The starting design is a 92-residue minibinder that rests its first and third helices against the target, a bacterial DUF255 domain-containing protein. Every structure and binding effect described here is computed, and none has been measured.

Starting design: QSESEEEENRKARRQAVQQLLEMMFEDVKREAERLRRRSRGRLSERELKALIREIIERTIRAYQARIQLYRVPVDMVRQLLQAEFGVSDDDQ

Target: MKYIVLTLLLISSLWSVELGWSDDYEASLKVAQKENKNLYILITSSTCGWCKKFKNTTLQDKEVLKMLNEKYILVHLDRDIDDFPSWMKVKSVPRHYFVTAKGKEIFTFLGYWDSLDFKSFLGDVEEKIKQDIK

Co-folded model of the target and the binder:
């Protein structure tokens, strides 16, 4: 039922139809609040070769996708097309943000990273979250 | 035991790469700002972009040893810098 509702929302969004990835930052904050989850936000551009490599290698790793989907609402924003808050104005892509459901930055890093390194970054993010709670 | 050391080494490398990128961005920013002040609008946009690309290449050369040590793809570093400063190699 919940997955059907998310699918309908993604279908009604003409440009972002994919597989648990939203292209609407504000809507994703609302979903994150309802589900009590943080957000992973990937910012790319259509002309970025390293962004294509990340999509085609690291994001094809089933363990990476499992780790992301278990803990985060997934958001993909195009630097040149999509709206996002001014503090996330980045020109260098791919850029990775982890934010709370209230839109506060937890962690960020820049560039292409393979599956092994990306999973390790996820561990760094989880460590940061634990430190912030205490 | 060696797995824990490998993870710690990977974490140190990841942090070093992010710090390296930040230092390179700051160096290019400083030099580009100096260039813009010195030119006072006497350069065309095309000439200014070409000079900023030269600043980027000099900065890459200055950091070449660390780029190699941390195994960062040079083409990625160049792309990130060119995008940040609005001088991507666009066909023109």
């Amino acid at each position: 039922m919940k997955y059907i509702v998310l699918t309908l929302l993604l279908i009604s969004s003409l440009w972002s139809v994919e597989l648990g990835w939203s292209d609407d930052y504000e809507a994703s904050l609302k979903v994150a609040q309802k589900e009590n989850k943080n957000l992973y936000i990937l910012i790319t551009s259509s002309t970025c070769g390293w962004c294509k490599k990340f999509k085609n290698t690291t994001l094809q790793d089933k363990e990476v996708l499992k780790m992301l989907n278990e803990k985060y609402i997934l958001v993909h924003l195009d630097r040149d097309i999509d709206d996002f808050p001014s503090w996330m104005k980045v020109k260098s892509v791919p850029r990775h943000y982890f934010v709370t459901a209230k839109g506060k930055e937890i962690f960020t890093f820049l560039g292409y990273w393979d599956s092994l390194d990306f999973k390790s970054f996820l561990g760094d993010v989880e460590e940061k979250i634990k430190q912030d709670i205490k | 035991q060696s797995e824990s050391e490998e993870e710690e080494n990977r974490k140190a490398r990841r942090q070093a790469v992010q710090q390296l990128l930040e230092m390179m961005f700051e160096d290019v920013k400083r030099e580009a700002e100096r260039l813009r002040r010195r030119s006072r609008g006497r350069l065309s946009e095309r000439e200014l972009k070409a000079l900023i690309r030269e600043i980027i290449e000099r900065t890459i050369r200055a950091y070449q040893a660390r780029i190699q040590l941390y195994r960062v793809p040079v083409d990625m570093v160049r792309q990130l810098l060119q995008a940040e400063f609005g001088v991507s190699d666009d066909d023109q």

On binder helix 1, R14 lies against the target's W113 and F121, hydrogen bonds to S120 and forms a salt bridge with D124. Further along, the binder's Q18 and F25 meet the target strand carrying F109 and L110. Helix 3 faces target loops, with M76 against W50 and with L80 and E84 at S92. Each new design makes its swaps on the working design, the best so far, and is compared with it.

What does R10L + M76T do?

Prediction: The pair is computed to be strongly unfavorable. Binder R10 originally touches the target's L116, while M76 lies against target W50, G111 and Y112. The new design has no reliable pose, so its contacts are unknown. Short, branched threonine may lack methionine's reach, but either swap could be responsible.

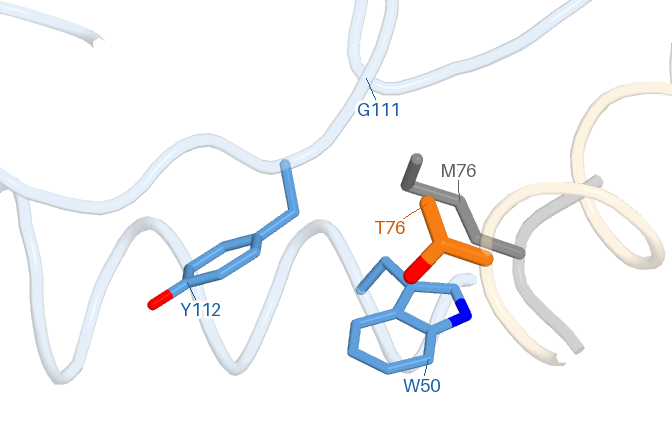
M76T beside target W50, G111 and Y112, with the old side chain gray, the new one orange and target residues blue. Here and below, any dashes link polar atoms that lie close in one sampled model; the description keeps to bonds found in a majority of the models.

How does V17L + D75I fare?

Prediction: It comes out far behind. V17 on helix 1 sits against the target's W113, and D75 on helix 3 only grazes target W50. Both swaps add hydrocarbon near a tryptophan, often a good match, yet the binder can no longer be placed with confidence. Leucine may be too large for valine's space.

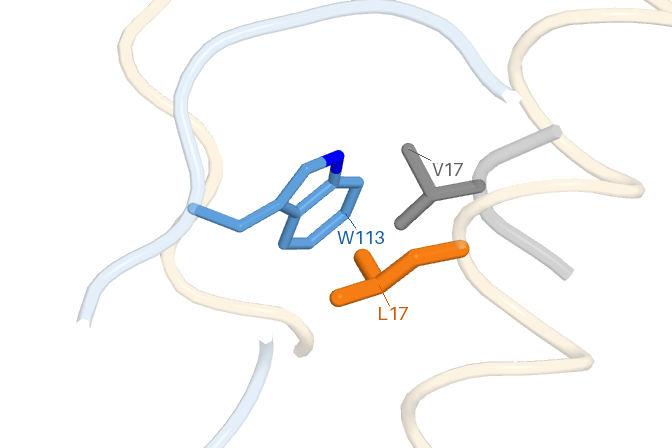
V17L next to the target's W113.

What happens with K11E + L80M?

Prediction: Affinity falls sharply, and the modelled pose becomes uncertain. Binder K11 starts in a salt bridge with the target's E127, so glutamate would turn attraction into repulsion. Methionine also changes the shape presented to target S92 and L110, and its effect cannot be separated from the charge reversal.

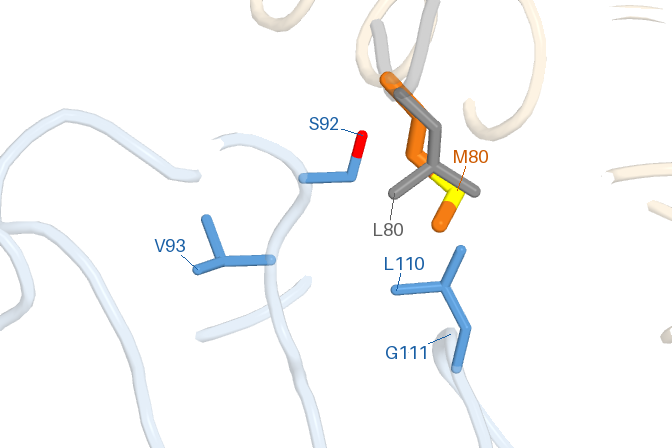
L80M among target S92, V93, L110 and G111.

Where does R10E + E84R land?

Prediction: It scores far below the working design. The swaps reverse the charges of binder R10, by target L116, and binder E84, which hydrogen bonds to target S92. No dependable pose emerges. One possible reason is that both new charges meet their like, since the target carries D117 and K91 right beside those sites.

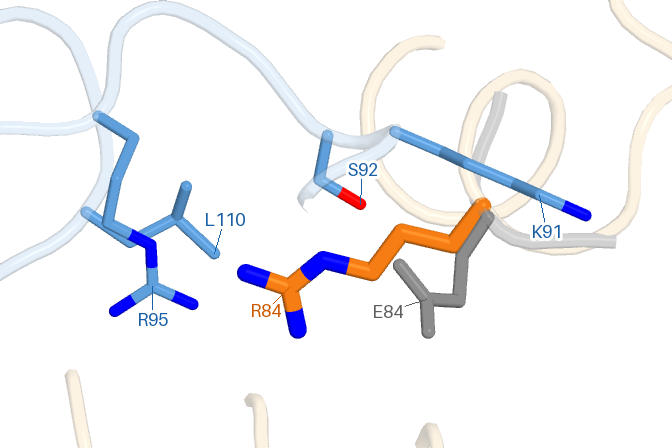
E84R, laid onto the earlier design's pose, near target K91, S92, R95 and L110.

What comes of R14F + L80D?

Prediction: This design falls a long way behind. Phenylalanine could suit the target's W113 and F121, but cannot reproduce R14's side-chain bonds to S120 and D124. Aspartate puts a charge where binder L80 covers the target's greasy L110. Both are plausible costs, though the pose is too doubtful to check them.

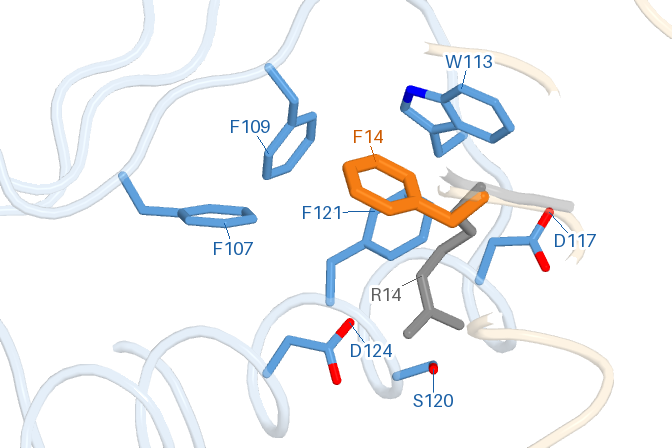
R14F with target F107, F109, W113, D117, S120, F121 and D124.

How about Q18L + E84K?

Prediction: Computed affinity drops steeply, with no trustworthy pose. Binder Q18 lies against target F109 and hydrogen bonds to the backbone of L110, a bond that leucine's side chain cannot make. Lysine at binder position 84 also replaces the acid that bonds to target S92.

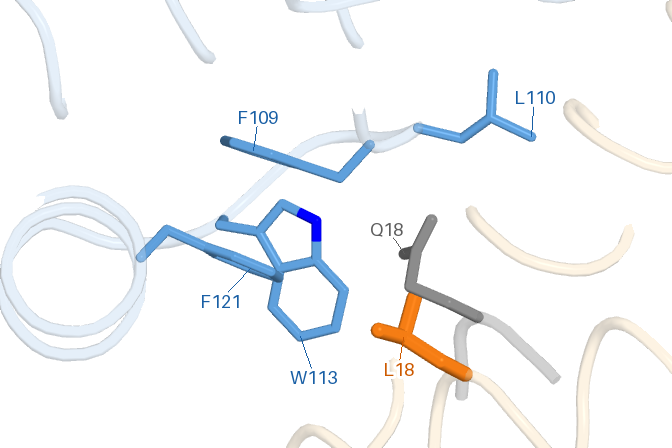
Q18L near target F109, L110, W113 and F121.

What is the effect of D75E + E84K?

Prediction: The combination is computed to be unfavorable. Binder E75 skims the target's W50 much as aspartate does, while K84 bonds to target S92 through its own backbone. The binder's R10 and K11 gain salt bridges to target D117 and D124. However, binder F25 loses target S92, Q79 loses its bond to V93, and L80 loses L110. Those losses appear to outweigh the gains.

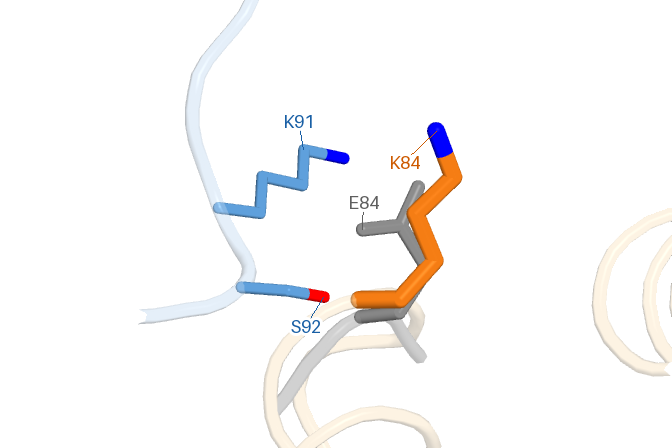
E84K beside the target's K91 and S92.

How does A83D + G86D compare?

Prediction: Affinity rises, and this becomes the working design. A83 on helix 3 only brushes the target, and G86 in the following loop makes no lasting contact. Now binder D83 forms a salt bridge with target R79, and binder D86 forms one with target K91. The acids seem to complement a positive patch, although their separate shares are unknown.

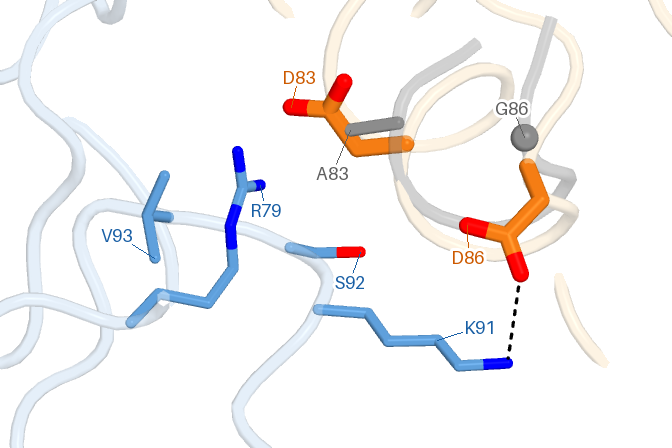
A83D and G86D with target R79, K91, S92 and V93.

What does L80R + E84D bring?

Prediction: It scores well below the new working design and lacks a credible pose. Arginine brings bulk and charge to the spot where binder L80 meets target S92 and L110. Aspartate keeps the charge of binder E84 but is shorter, and may not reach S92.

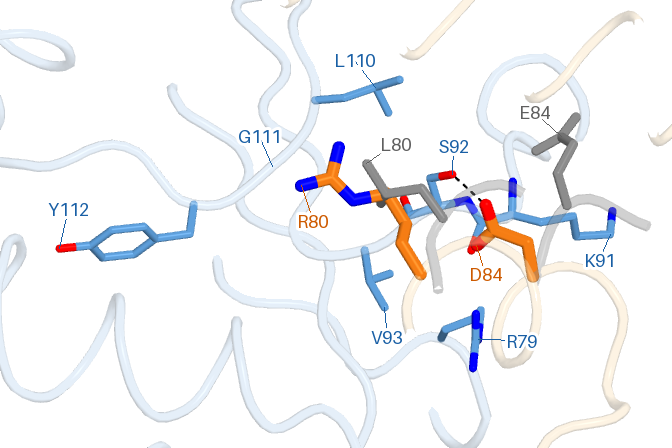
L80R and E84D with target R79, K91, S92, V93, L110, G111 and Y112.

What follows from F25M + M76L?

Prediction: The design comes out far behind. Binder F25 rests against target S92 and L110, which methionine hardly reaches. Binder L76 keeps target W50 and Y112 but loses G111, and the backbone of binder E84 gains a bond to S92. Both swaps stay hydrophobic, suggesting that size and shape matter here as well.

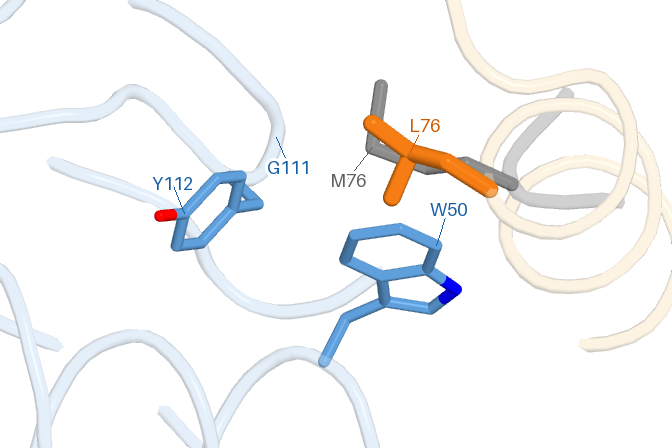
M76L beside target W50, G111 and Y112.

Where does R10F + R14H stand?

Prediction: It is about level, so the working design stays. Binder F10 gives up arginine's contact with target L116, which suggests that contact is dispensable. Binder H14 retains target W113, S120 and F121, loses the hydrogen bonds to S120, and trades the D124 salt bridge for a hydrogen bond. Unlike phenylalanine, histidine offers a ring with polar atoms, which may be why it is tolerated.

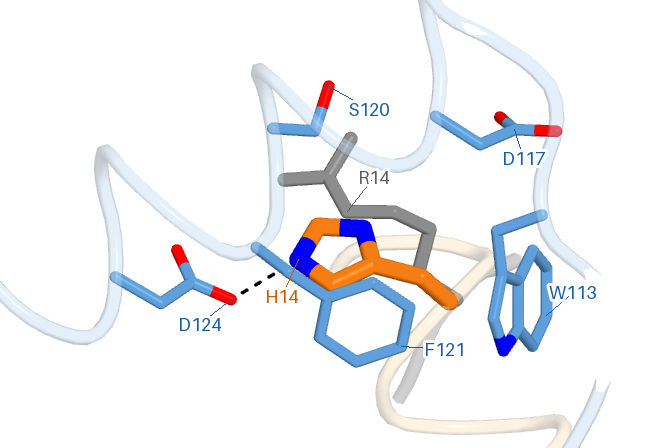
R14H among target W113, D117, S120, F121 and D124.

What happens under L80I + D86G?

Prediction: Modelled affinity falls a great deal. Binder I80 preserves leucine's contacts with target S92 and L110, including the backbone hydrogen bond to S92. Returning binder position 86 to glycine removes the salt bridge with target K91, making it the likelier cause.

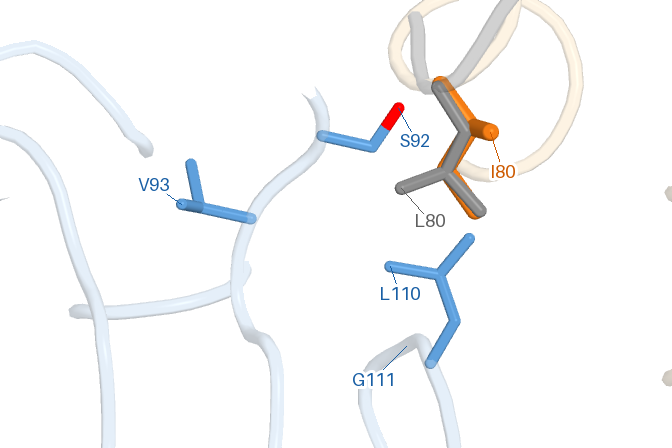
L80I with target S92, V93, L110 and G111.

And R71E + L80I?

Prediction: The result is essentially unchanged, and neither swap is kept. Binder loop position 71 stays clear of the target with either charge. I80 again keeps leucine's contacts, and binder L21 settles against target L110. Since isoleucine is tolerated here, the previous design's drop probably comes from losing D86.

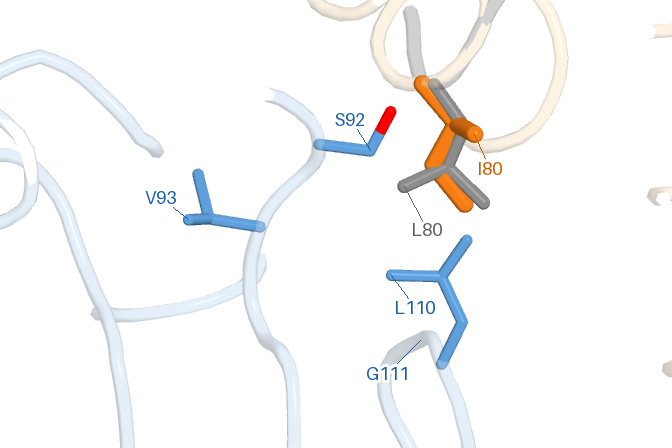
L80I near target S92, V93, L110 and G111.

How does L21Y + M76Q turn out?

Prediction: The pair is computed to be favorable, and both swaps join the working design. On helix 1, L21 only grazes the target's L110, whereas the larger tyrosine lies against it. Binder Q76 keeps target W50 and Y112, gives up G111, and adds a hydrogen bond to the Y112 backbone. Glutamine has roughly methionine's reach plus a polar tip, a combination that threonine and leucine lack. Either swap, or both, could supply the gain.

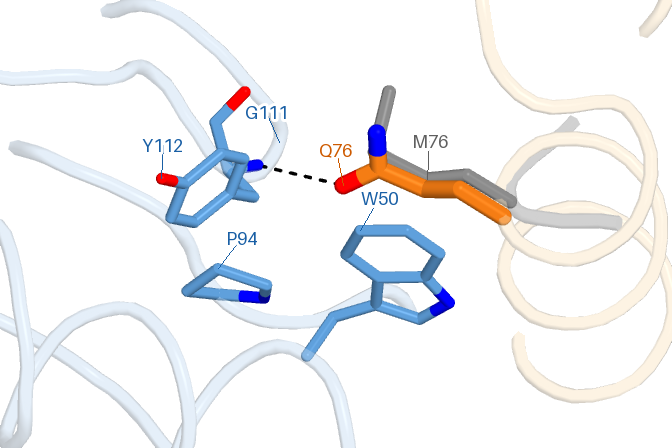
M76Q with target W50, P94, G111 and Y112.

What does Q18R + Q79M change?

Prediction: Affinity falls. Binder R18 keeps glutamine's contact with target F121, but moves from F109 to F107 and bonds to the backbone of T108 instead of L110. On helix 3, binder Q79 hydrogen bonds to the backbone of target V93, while methionine finds no stable partner. The glutamine amides seem better matched to these backbone groups.

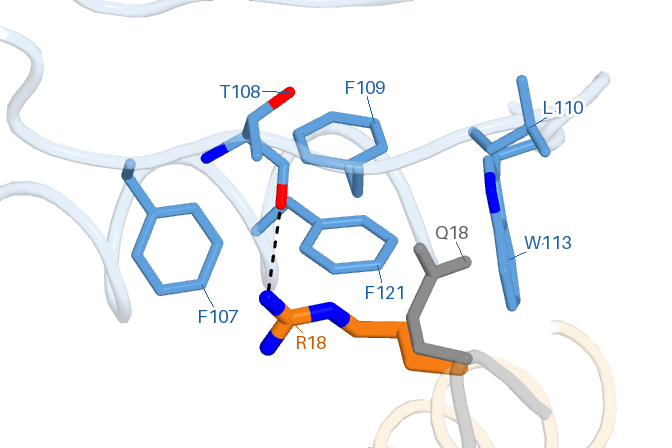
Q18R with target F107, T108, F109, L110, W113 and F121.

What is the outcome of P73S + E84R?

Prediction: It scores below the working design. In the binder loop before helix 3, serine keeps proline's contact with target W50, and binder D75 gains a hydrogen bond to that tryptophan. Binder R84 bonds to target S92 through its own backbone, in place of glutamate's bond. A positive charge near the target's K91 may be costly, as may the loss of proline's stiffness.

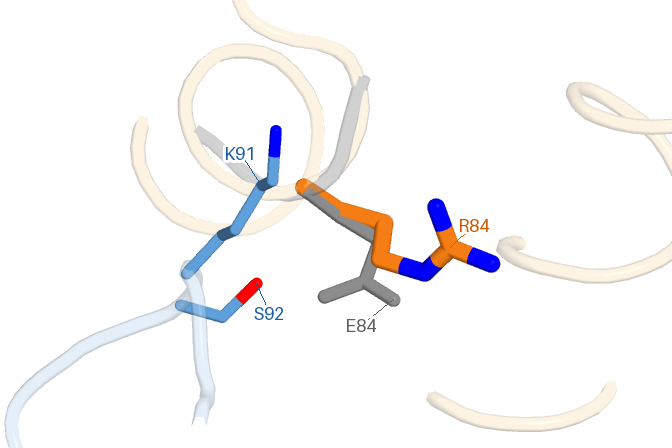
E84R next to target K91 and S92.

The best design overall carries L21Y + M76Q + A83D + G86D. It comes out far ahead of the start in the prediction, and its interface is modelled with confidence.

Final design: QSESEEEENRKARRQAVQQLYEMMFEDVKREAERLRRRSRGRLSERELKALIREIIERTIRAYQARIQLYRVPVDQVRQLLQDEFDVSDDDQ

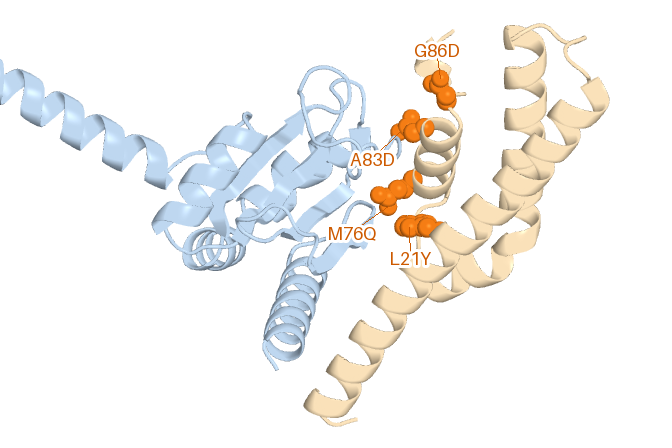
The whole final complex, with the target pale blue, the binder pale orange and side chains that differ from the start as orange spheres.

Against this target, the predictions favor acids at binder positions 83 and 86, facing target R79 and K91. The case for D86 is the stronger, although its salt bridge is not evident in the final model. They also favor keeping E84, since every design that replaces it falls behind, always alongside another swap.

Around the target's L110, the favored binder has aromatic rings at positions 21 and 25 and leucine or isoleucine at 80. Glutamines at 18, 76 and 79 reach the target backbone at L110, Y112 and V93. Position 14 appears to need a side chain that both covers target W113 and F121 and bonds to D124, as arginine and histidine do. The binder also retains V17 against W113, P73 against W50, and K11 and R13 opposite E127 and D117.

As far as paired swaps can show, the things to avoid are a charge at binder position 80, a base at 84, an acid at 11, glycine at 86 and purely hydrophobic replacements for the polar side chains at 14, 18 and 79.